# Nanobody substitutions against a Hydrotalea methyltransferase

The target is tRNA1Val (adenine37-N6)-methyltransferase from Hydrotalea.

Target sequence: MKVCTDACLFGAILANYLQKQKLNSLADIGTGTGLLSLMVAQKNKCLIDAYEIDENAALQAEQNFNRSPWHAQLRLIKGNIKTLHINKSYDWIICNPPFYENSLKSNNQHKNIAMHSQELLLEDVLNICNKCLNEQGKFAVLLPYFRSTAFISMAHQKKFFLEYKMDVKPSPKHHFFRAICIFSKQPTPLLADDTLTIREVNNNYTLPFTELLKDYYLFL

Starting nanobody, numbered sequentially along the chain: EVQLLESGGGLVQPGGSLRLSCAASGRTSSIKATGWFRQAPGKGREFVATIEHRRDTTYYGDSVKGRFTISRDNSKNTAYLQMNSLRAEDTAVYYCAAALLVLGGNTEPDDYTYWGQGTQVTVSS

The two are predicted to dock like this:
């Protein structure tokens, strides 16, 4: 199972954030091999429905869930959440949406292609959240940093209110490359706004990163 | 690692003021929030105040709101707790704490990784 540092970071942030929340149910949209769901289940007792459209990833996620100590909390649902008939509302939705990494970097062509594919996919996430979240519900998303301002604006237009933002950079010499955003369906001010650097100049992990991930080294 | 050293505690009359300091040393650039907690005899640690380092956003416990002010001087790696209108029930050992992560408010002791030794504040006639 390939494990990405930014996905692990997102999962660890979520698992800790959720410990301060009251929730019974959570949906993981596009779970992949189940990483986020497993990390959340390790620290939280909520019931998790993990949605995945890709057959191979879904099979792997189900195997990972069944082998985990938290299998009773985890259910894989194969299929496209956009077309599935869902009679269920969730307290929380989490999503690490895919993005295109190999697009050409021309100014106009890159912006046009990336905007169209990201806006369509990201608007789909917002539409799913609007349909499937409870009235007091919240959702979290991991984004490329350069998309975060536009997504936050789009979410506010759809009456989702930003309550938490964490901007992530690989090292002090790098630009921010990821943003973790948490939104509420209820109006809220921004409750917390933080940054995290993964590695120091000497390439060792920073104290904040190691403190955050200390309980998850068995997966890494 | 991070080390925290509190100072400024002491004896003060009701209605008086004190200013506590928390000097940080070591890997201070890792600190994301500084908090103050207090513990009276026979009680658990009570949240007093926190300041988030990115934007100096502050939060206060209900029992001290309006009377206490947390601030920081980044150039000195020092946080301060200005305590005004002190009351007998403010008597406690005051602890400074540093958090490596901000998840909204940081009002619980478990949100904090590093702790000072504490400084006694006594409010007595």
């Amino acid at each position: 199972m390939k494990v990405c540092t930014d996905a692990c970071l997102f999962g660890a942030i979520l698992a800790n954030y959720l410990q301060k929340q009251k929730l019974n149910s959570l949906a993981d949209i596009g779970t992949g091999t189940g990483l986020l769901s497993l990390m959340v289940a390790q620290k939280n007792k909520c019931l998790i429905d993990a949605y995945e459209i890709d057959e191979n990833a879904a099979l792997q996620a189900e195997q990972n869930f069944n082998r985990s100590p938290w299998h009773a909390q985890l259910r894989l649902i194969k299929g496209n959440i956009k077309t599935l008939h869902i009679n269920k509302s969730y307290d929380w939705i989490i999503c690490n949406p895919p993005f295109y990494e190999n697009s050409l970097k021309s100014n106009n062509q890159h912006k046009n292609i990336a905007m169209h594919s990201q806006e369509l996919l990201l608007e789909d996430v917002l539409n799913i959240c609007n349909k499937c979240l409870n009235e007091q519900g919240k959702f979290a998303v991991l984004l490329p940093y350069f998309r975060s301002t536009a997504f936050i604006s789009m979410a506010h237009q759809k009456k989702f209110f930003l309550e938490y933002k964490m901007d992530v950079k690989p090292s002090p010499k790098h630009h921010f490359f990821r943003a973790i955003c948490i939104f509420s369906k209820q109006p809220t001010p921004l409750l917390a706004d933080d940054t995290l650097t993964i590695r120091e100049v000497n390439n060792n992990y920073t104290l904040p990163f190691t403190e955050l991930l200390k309980d998850y080294y068995l997966f890494l | 690692e991070v080390q925290l050293l509190e100072s400024g505690g002491g004896l003060v009359q009701p209605g008086g003021s004190l200013r506590l300091s928390c000097a940080a040393s070591g890997r201070t650039s890792s600190i994301k929030a500084t908090g103050w907690f207090r513990q009276a005899p026979g009680k658990g640690r009570e949240f007093v105040a926190t300041i988030e380092h990115r934007r100096d956003t502050t939060y206060y416990g209900d029992s001290v709101k309006g009377r206490f002010t947390i601030s920081r001087d980044n150039s000195k790696n020092t946080a301060y707790l200005q305590m005004n209108s002190l009351r007998a029930e403010d008597t406690a050992v005051y602890y400074c704490a540093a958090a490596l992560l901000v998840l909204g408010g940081n009002t619980e002791p478990d949100d904090y990784t590093y702790w000072g030794q504490g400084t006694q504040v006594t409010v007595s006639s």

All structures and binding effects described here, however plausible, are computed rather than measured.

## Candidate 1: S30M

Nanobody S30, in CDR1, packs against target helix residues L207 and P208. With S30M, predicted binding is improved, and this candidate becomes the working design.

M30 makes no stable contact, and nanobody R27 loses target E200 and L207, among other losses. Meanwhile, nanobody R55, T57 and L101 gain contacts with target L190, L191 and L196, respectively. The benefit may therefore be indirect, arising from a shift in how the loops sit.

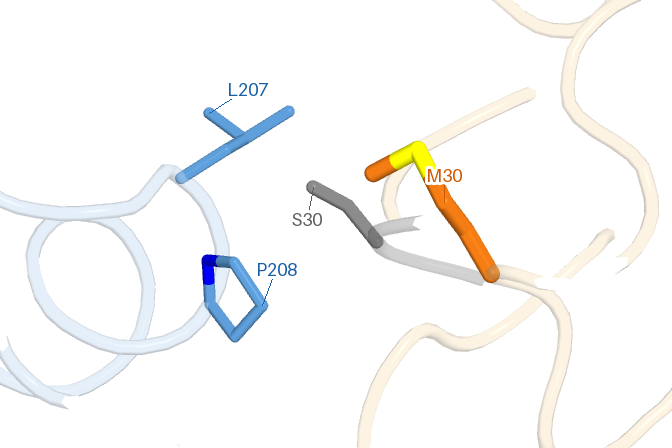
S30M near target L207 and P208, with the old side chain gray, the new one orange and target residues blue. Only one of the repeated predictions is pictured each time, with dashes for its possible hydrogen bonds; the discussion ignores those that don't recur across predictions.

## Candidate 2: G105L

G105, in nanobody CDR3, has no persistent contact with the target. G105L is predicted to be beneficial and is carried forward.

L105 grazes target K20 and L191, and nanobody E108 now packs against K20, although CDR2 gives up some contacts. Leucine may add a little hydrophobic surface or help position the loop; such light contact does not settle which.

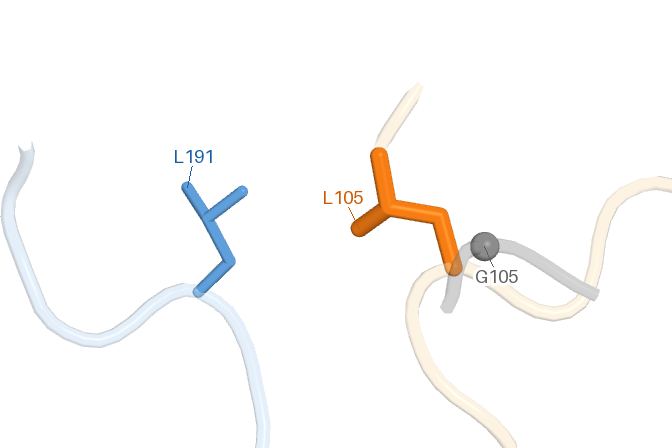
G105L with target L191.

## Candidate 3: R54E, V102I, L103R

In CDR2, R54 forms a salt bridge with target D193. In CDR3, V102 hydrogen-bonds through its backbone to target Y164 and D194 and packs on D194. L103 rests against target N16 and L212, with a backbone hydrogen bond to K20. Predicted binding is sharply reduced, and the working design stands.

No reliable binding mode emerges. R54E could make an attraction to D193 repulsive, and L103R puts a positive charge at a partly hydrophobic site near K20, but neither effect is isolated.

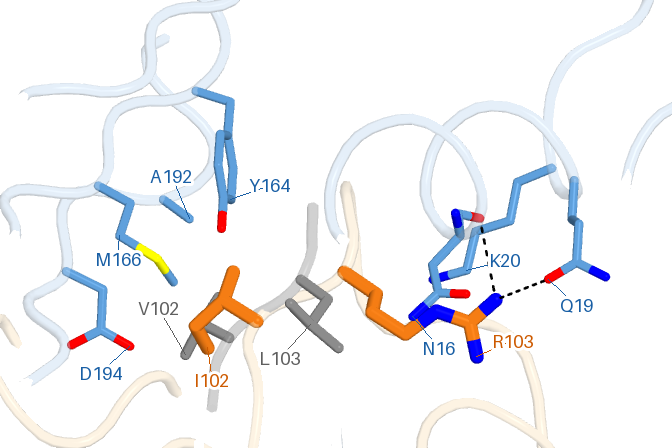
L103R and V102I with target N16, K20, Y164 and D194.

## Candidate 4: T107L

CDR3 residue T107 only brushes target K20. T107L is predicted to be deleterious and is not kept.

L107 finds no lasting partner on the target. The contacts explain little, though a small, polar threonine may suit this part of the loop better than a longer side chain.

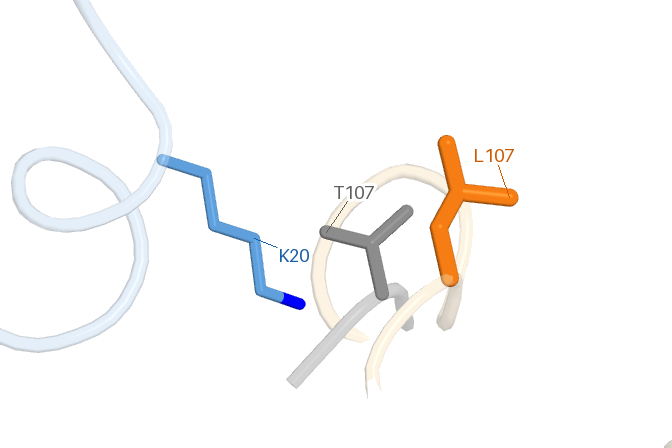
T107L with target K20.

## Candidate 5: T57K, L100I, Y114H

T57, in CDR2, lightly touches target L191. In CDR3, L100 packs against target L207 and P208, and Y114 against L207. The combination is predicted to be strongly deleterious and is discarded.

I100 keeps both contacts and adds target E211, but K57 engages nothing consistently and H114 scarcely reaches L207. Nanobody R55 loses its salt bridge to target D193, and L101 loses target L196, while nanobody R27 and R54 gain contacts. Weaker hydrophobic cover of L207 may contribute, but the substitutions cannot be separated.

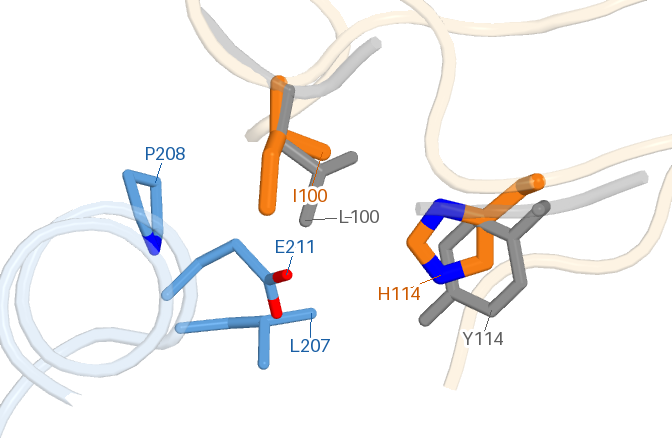
L100I and Y114H with target L207, P208 and E211.

## Candidate 6: M30S, R54K, L101N

Nanobody M30 is in marginal contact with target L207, R54 pairs with target D193, and L101, in CDR3, packs against target L196, P208 and L212. Predicted binding is reduced, so the working design is retained.

S30 again packs on L207 and P208, and K54 preserves the salt bridge. N101 hydrogen-bonds to the P208 backbone and packs on P208 and L212, but not L196. Nanobody R27 regains its contacts, whereas V102 and L103 lose their backbone hydrogen bonds to target Y164 and K20, respectively. A looser CDR3 could underlie the decline, with no single substitution clearly responsible.

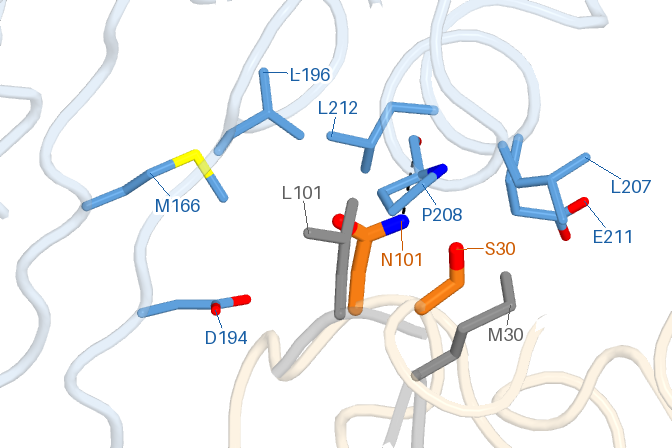
L101N and M30S with target L196, L207, P208 and L212.

## Candidate 7: L100D, L101Y, D111E

Nanobody L100 and L101 together cover target L196, L207, P208 and L212. D111, also in CDR3, hydrogen-bonds to target N16 and forms a salt bridge with K20. With all three replaced, predicted binding is greatly reduced, and the candidate is dropped.

The complex cannot be modelled with confidence. Aspartate is chemically ill suited to a nonpolar patch and tyrosine may crowd it, although both explanations remain inferences.

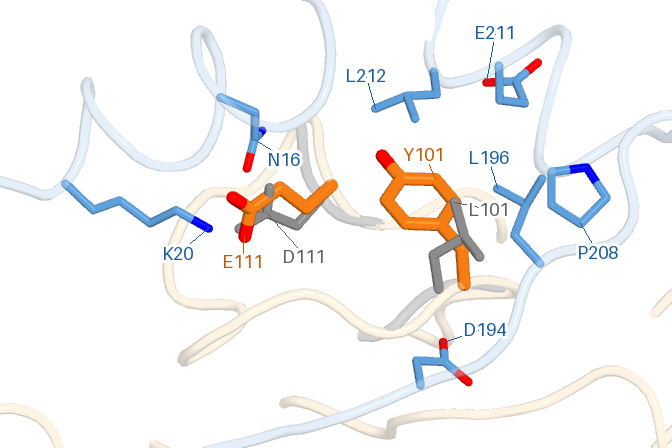
L101Y and D111E, superimposed on the working design's pose, with target N16, K20, P208 and L212.

## Candidate 8: L100I, L101K, V102H

This candidate alters the same two CDR3 leucines, which share target P208, and adjacent V102, whose backbone bonds to target Y164 and D194. The set is predicted to be highly deleterious and is not adopted.

Again, the placement of the nanobody is uncertain. Lysine would bring charge among hydrophobic residues, and histidine might disturb the backbone pairing, but their separate costs are unknown.

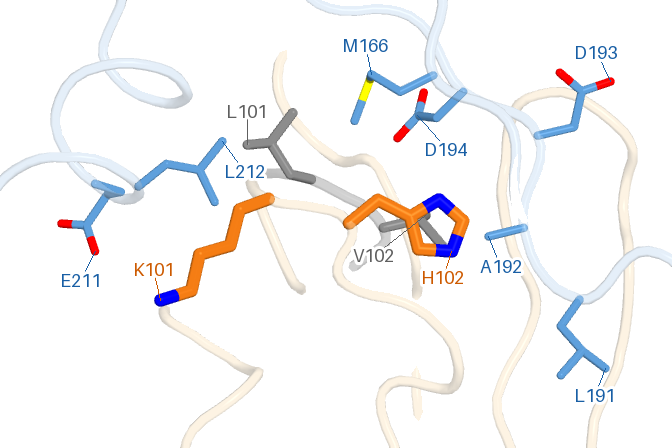
V102H and L101K with target A192, D194, E211 and L212.

## Candidate 9: T107E

Here glutamate replaces nanobody T107, which lies at the edge of contact with target K20. Predicted binding is markedly reduced, and threonine stays.

Despite its charge, E107 forms no stable pair with K20. Nanobody E108, D111 and T113 lose contacts with target K20, N16 and E211, respectively, although Y59 and L103 make gains. Since leucine is also unfavorable here, threonine may matter mainly for loop shape.

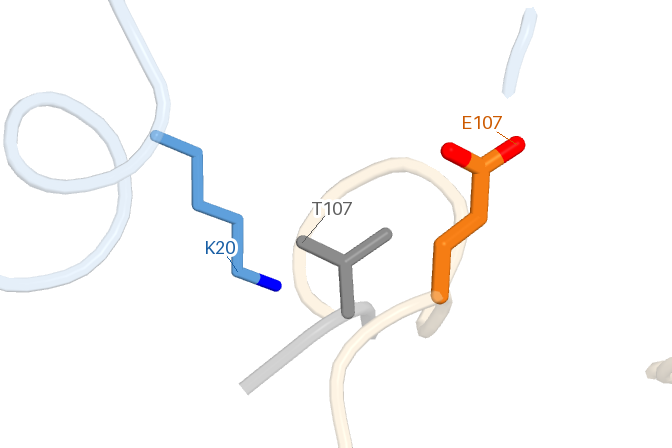
T107E with target K20.

## Candidate 10: L103I, G104A, T113S

In CDR3, L103 packs on target N16 and L212, G104 skims target Y17, Y164 and A192, and T113 packs on target E211. These conservative substitutions are together predicted to be deleterious and are set aside.

I103 keeps N16 and the backbone bond to target K20 but trades L212 for I13 and Y17. A104 packs on Y17, while S113 disengages. Nanobody E108 and D111 also lose contacts, suggesting that even small changes in shape can unsettle this loop.

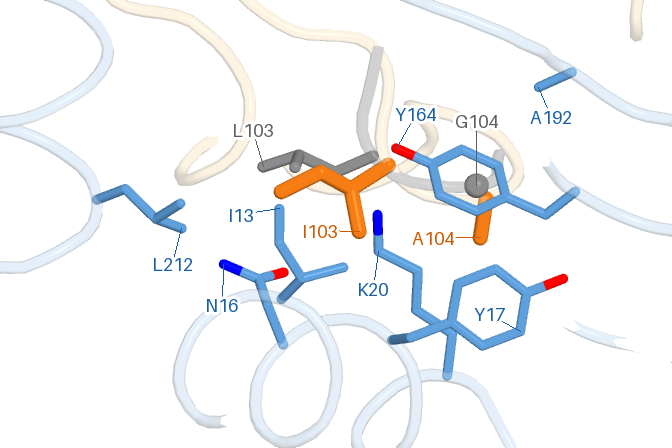
L103I and G104A with target I13, N16, Y17 and L212.

## Candidate 11: G104L

Nanobody G104 sits just within reach of target Y17, Y164 and A192. When it alone becomes leucine, predicted binding is reduced, and the glycine is kept.

L104 packs against target Y17 and L191, but nanobody L103 loses its backbone hydrogen bond to target K20. Glycine may permit a close approach or a backbone conformation that side chains hinder, which would also fit the alanine-containing candidate.

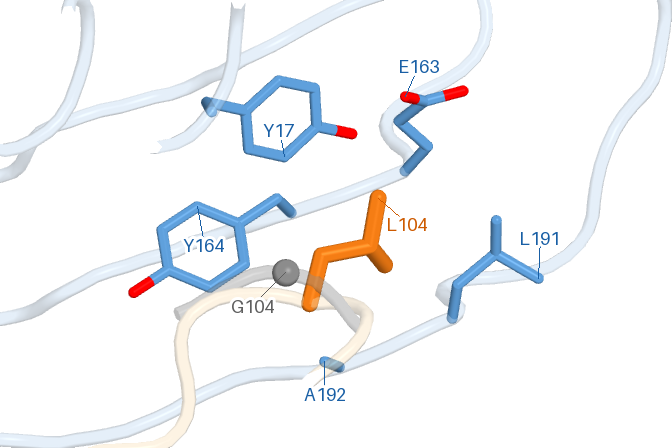
G104L with target Y17, Y164, L191 and A192.

## Candidate 12: L101F, D111Y, Y114V

Within CDR3, L101 contacts target L196, P208 and L212, D111 bonds to target N16 and K20, and Y114 lies against target L207. A strongly deleterious effect is predicted, and none of the three is carried forward.

F101 packs on target E211 and L212, losing L196 and P208. Y111 packs on N16 and K20 and hydrogen-bonds to the N16 backbone, but cannot form the salt bridge. V114 no longer holds L207. The lost charge pair and lost packing probably combine.

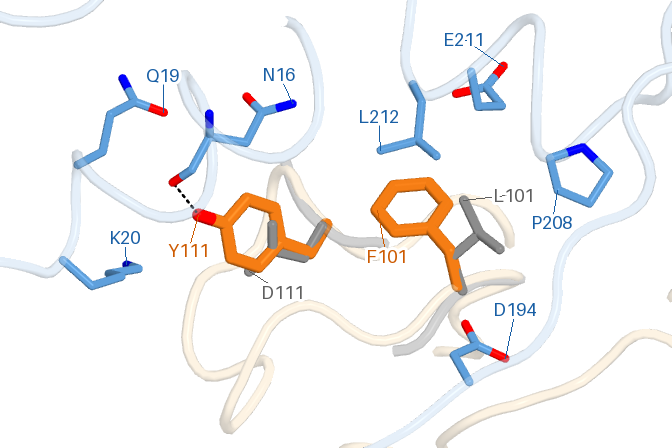
L101F and D111Y with target N16, K20, P208, E211 and L212.

## Candidate 13: K32R

CDR1 residue K32 packs and forms a salt bridge with target D194, and hydrogen-bonds to the backbone of target T195. K32R leaves predicted binding essentially unchanged, and the working design keeps lysine.

R32 reproduces all these interactions, suggesting that either long, positively charged side chain suits this acidic strand.

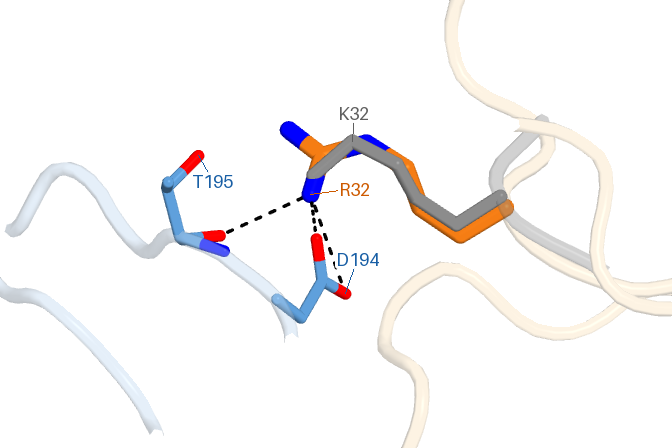
K32R with target D194 and T195.

## Candidate 14: V102I

Nanobody V102 packs against target D194 and makes backbone hydrogen bonds to D194 and Y164. On its own, V102I is predicted to be roughly neutral, and valine is retained.

I102 makes the same contacts, as might be expected when they depend largely on the backbone. The large decline in candidate 3 therefore probably involves R54E, L103R or both.

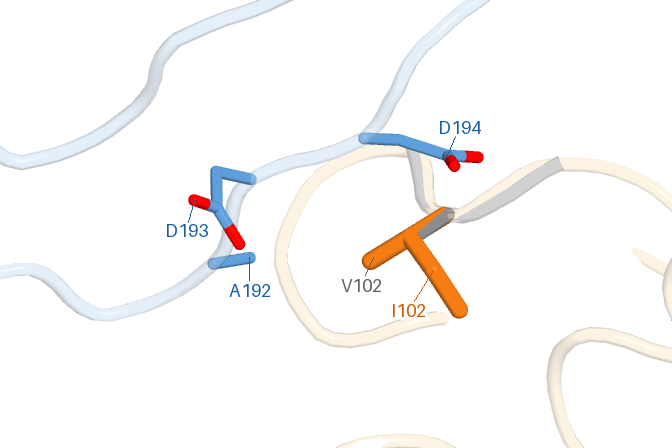
V102I with target A192, D193 and D194.

## Candidate 15: M30S, E52Q, L101N

Nanobody M30 grazes target L207, E52 in CDR2 has no regular partner, and L101 packs on target L196, P208 and L212. Predicted binding is improved, and this candidate becomes the working design.

S30 and N101 make the same contacts as in candidate 6, and Q52 packs on target A192. Nanobody R27 recovers target E200 and L207, and R54 reaches target D167, although L103, D111 and T113 each lose a contact. Removing a negative charge near the acidic strand may help. However, candidate 6 also differs by carrying R54K, so the benefit cannot be assigned to E52Q alone.

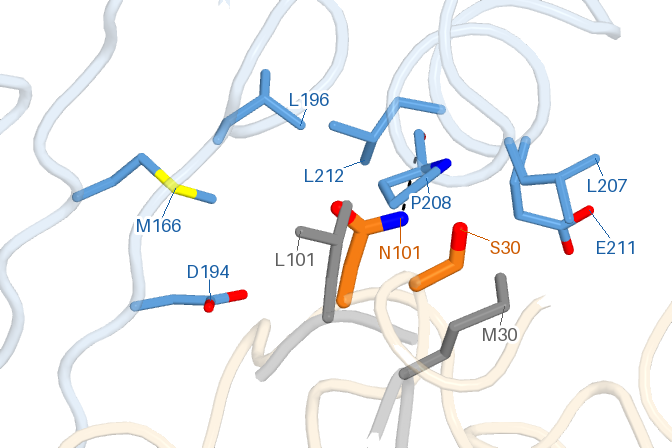
L101N and M30S with target L196, L207, P208 and L212.

## Final design

Candidate 15 is the best overall, with a confidently modelled interface and predicted binding greatly improved over the start. It carries E52Q, L101N and G105L, with position 30 back to serine.

Final sequence: EVQLLESGGGLVQPGGSLRLSCAASGRTSSIKATGWFRQAPGKGREFVATIQHRRDTTYYGDSVKGRFTISRDNSKNTAYLQMNSLRAEDTAVYYCAAALNVLGLNTEPDDYTYWGQGTQVTVSS

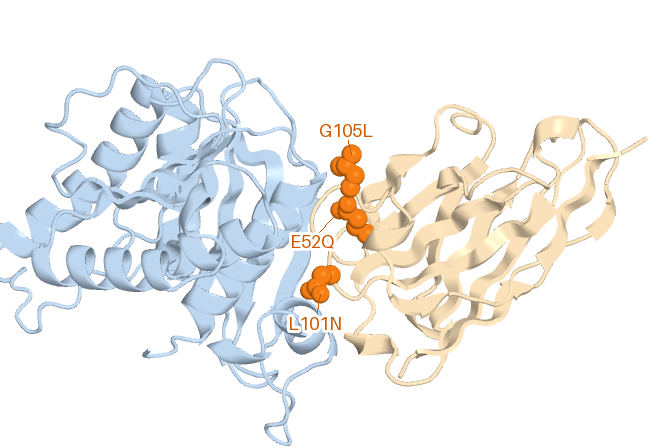
The final complex, with the target pale blue, the nanobody pale orange and side chains that differ from the start as orange spheres.

## What the predictions favor

The predictions favor complementary charges on two target surfaces. Acidic D167, D193, D194 and E200 are met by nanobody R27, K32, R54 and R55, with arginine also tolerated at 32 and neutral glutamine at 52. Target K20 is met by acidic nanobody E108, D110 and D111.

CDR3 supplies much of the close fit. Nanobody L100 covers target L207 and P208, alongside S30, while L103 packs on target I13, N16 and L212, and L105 on target L191. Valine or isoleucine at nanobody position 102 maintains the backbone hydrogen bonds to target Y164 and D194. Position 101 accommodates leucine or, in the final combination, an asparagine that bonds to the target P208 backbone.

The predictions argue against enlarging nanobody G104 or replacing T107 with leucine or glutamate. With less certainty, because these changes appear only in combinations, they also disfavor charged residues at nanobody positions 100 to 103, aromatics at 101, a charge reversal at 54, and loss of the acid at 111 or the tyrosine at 114.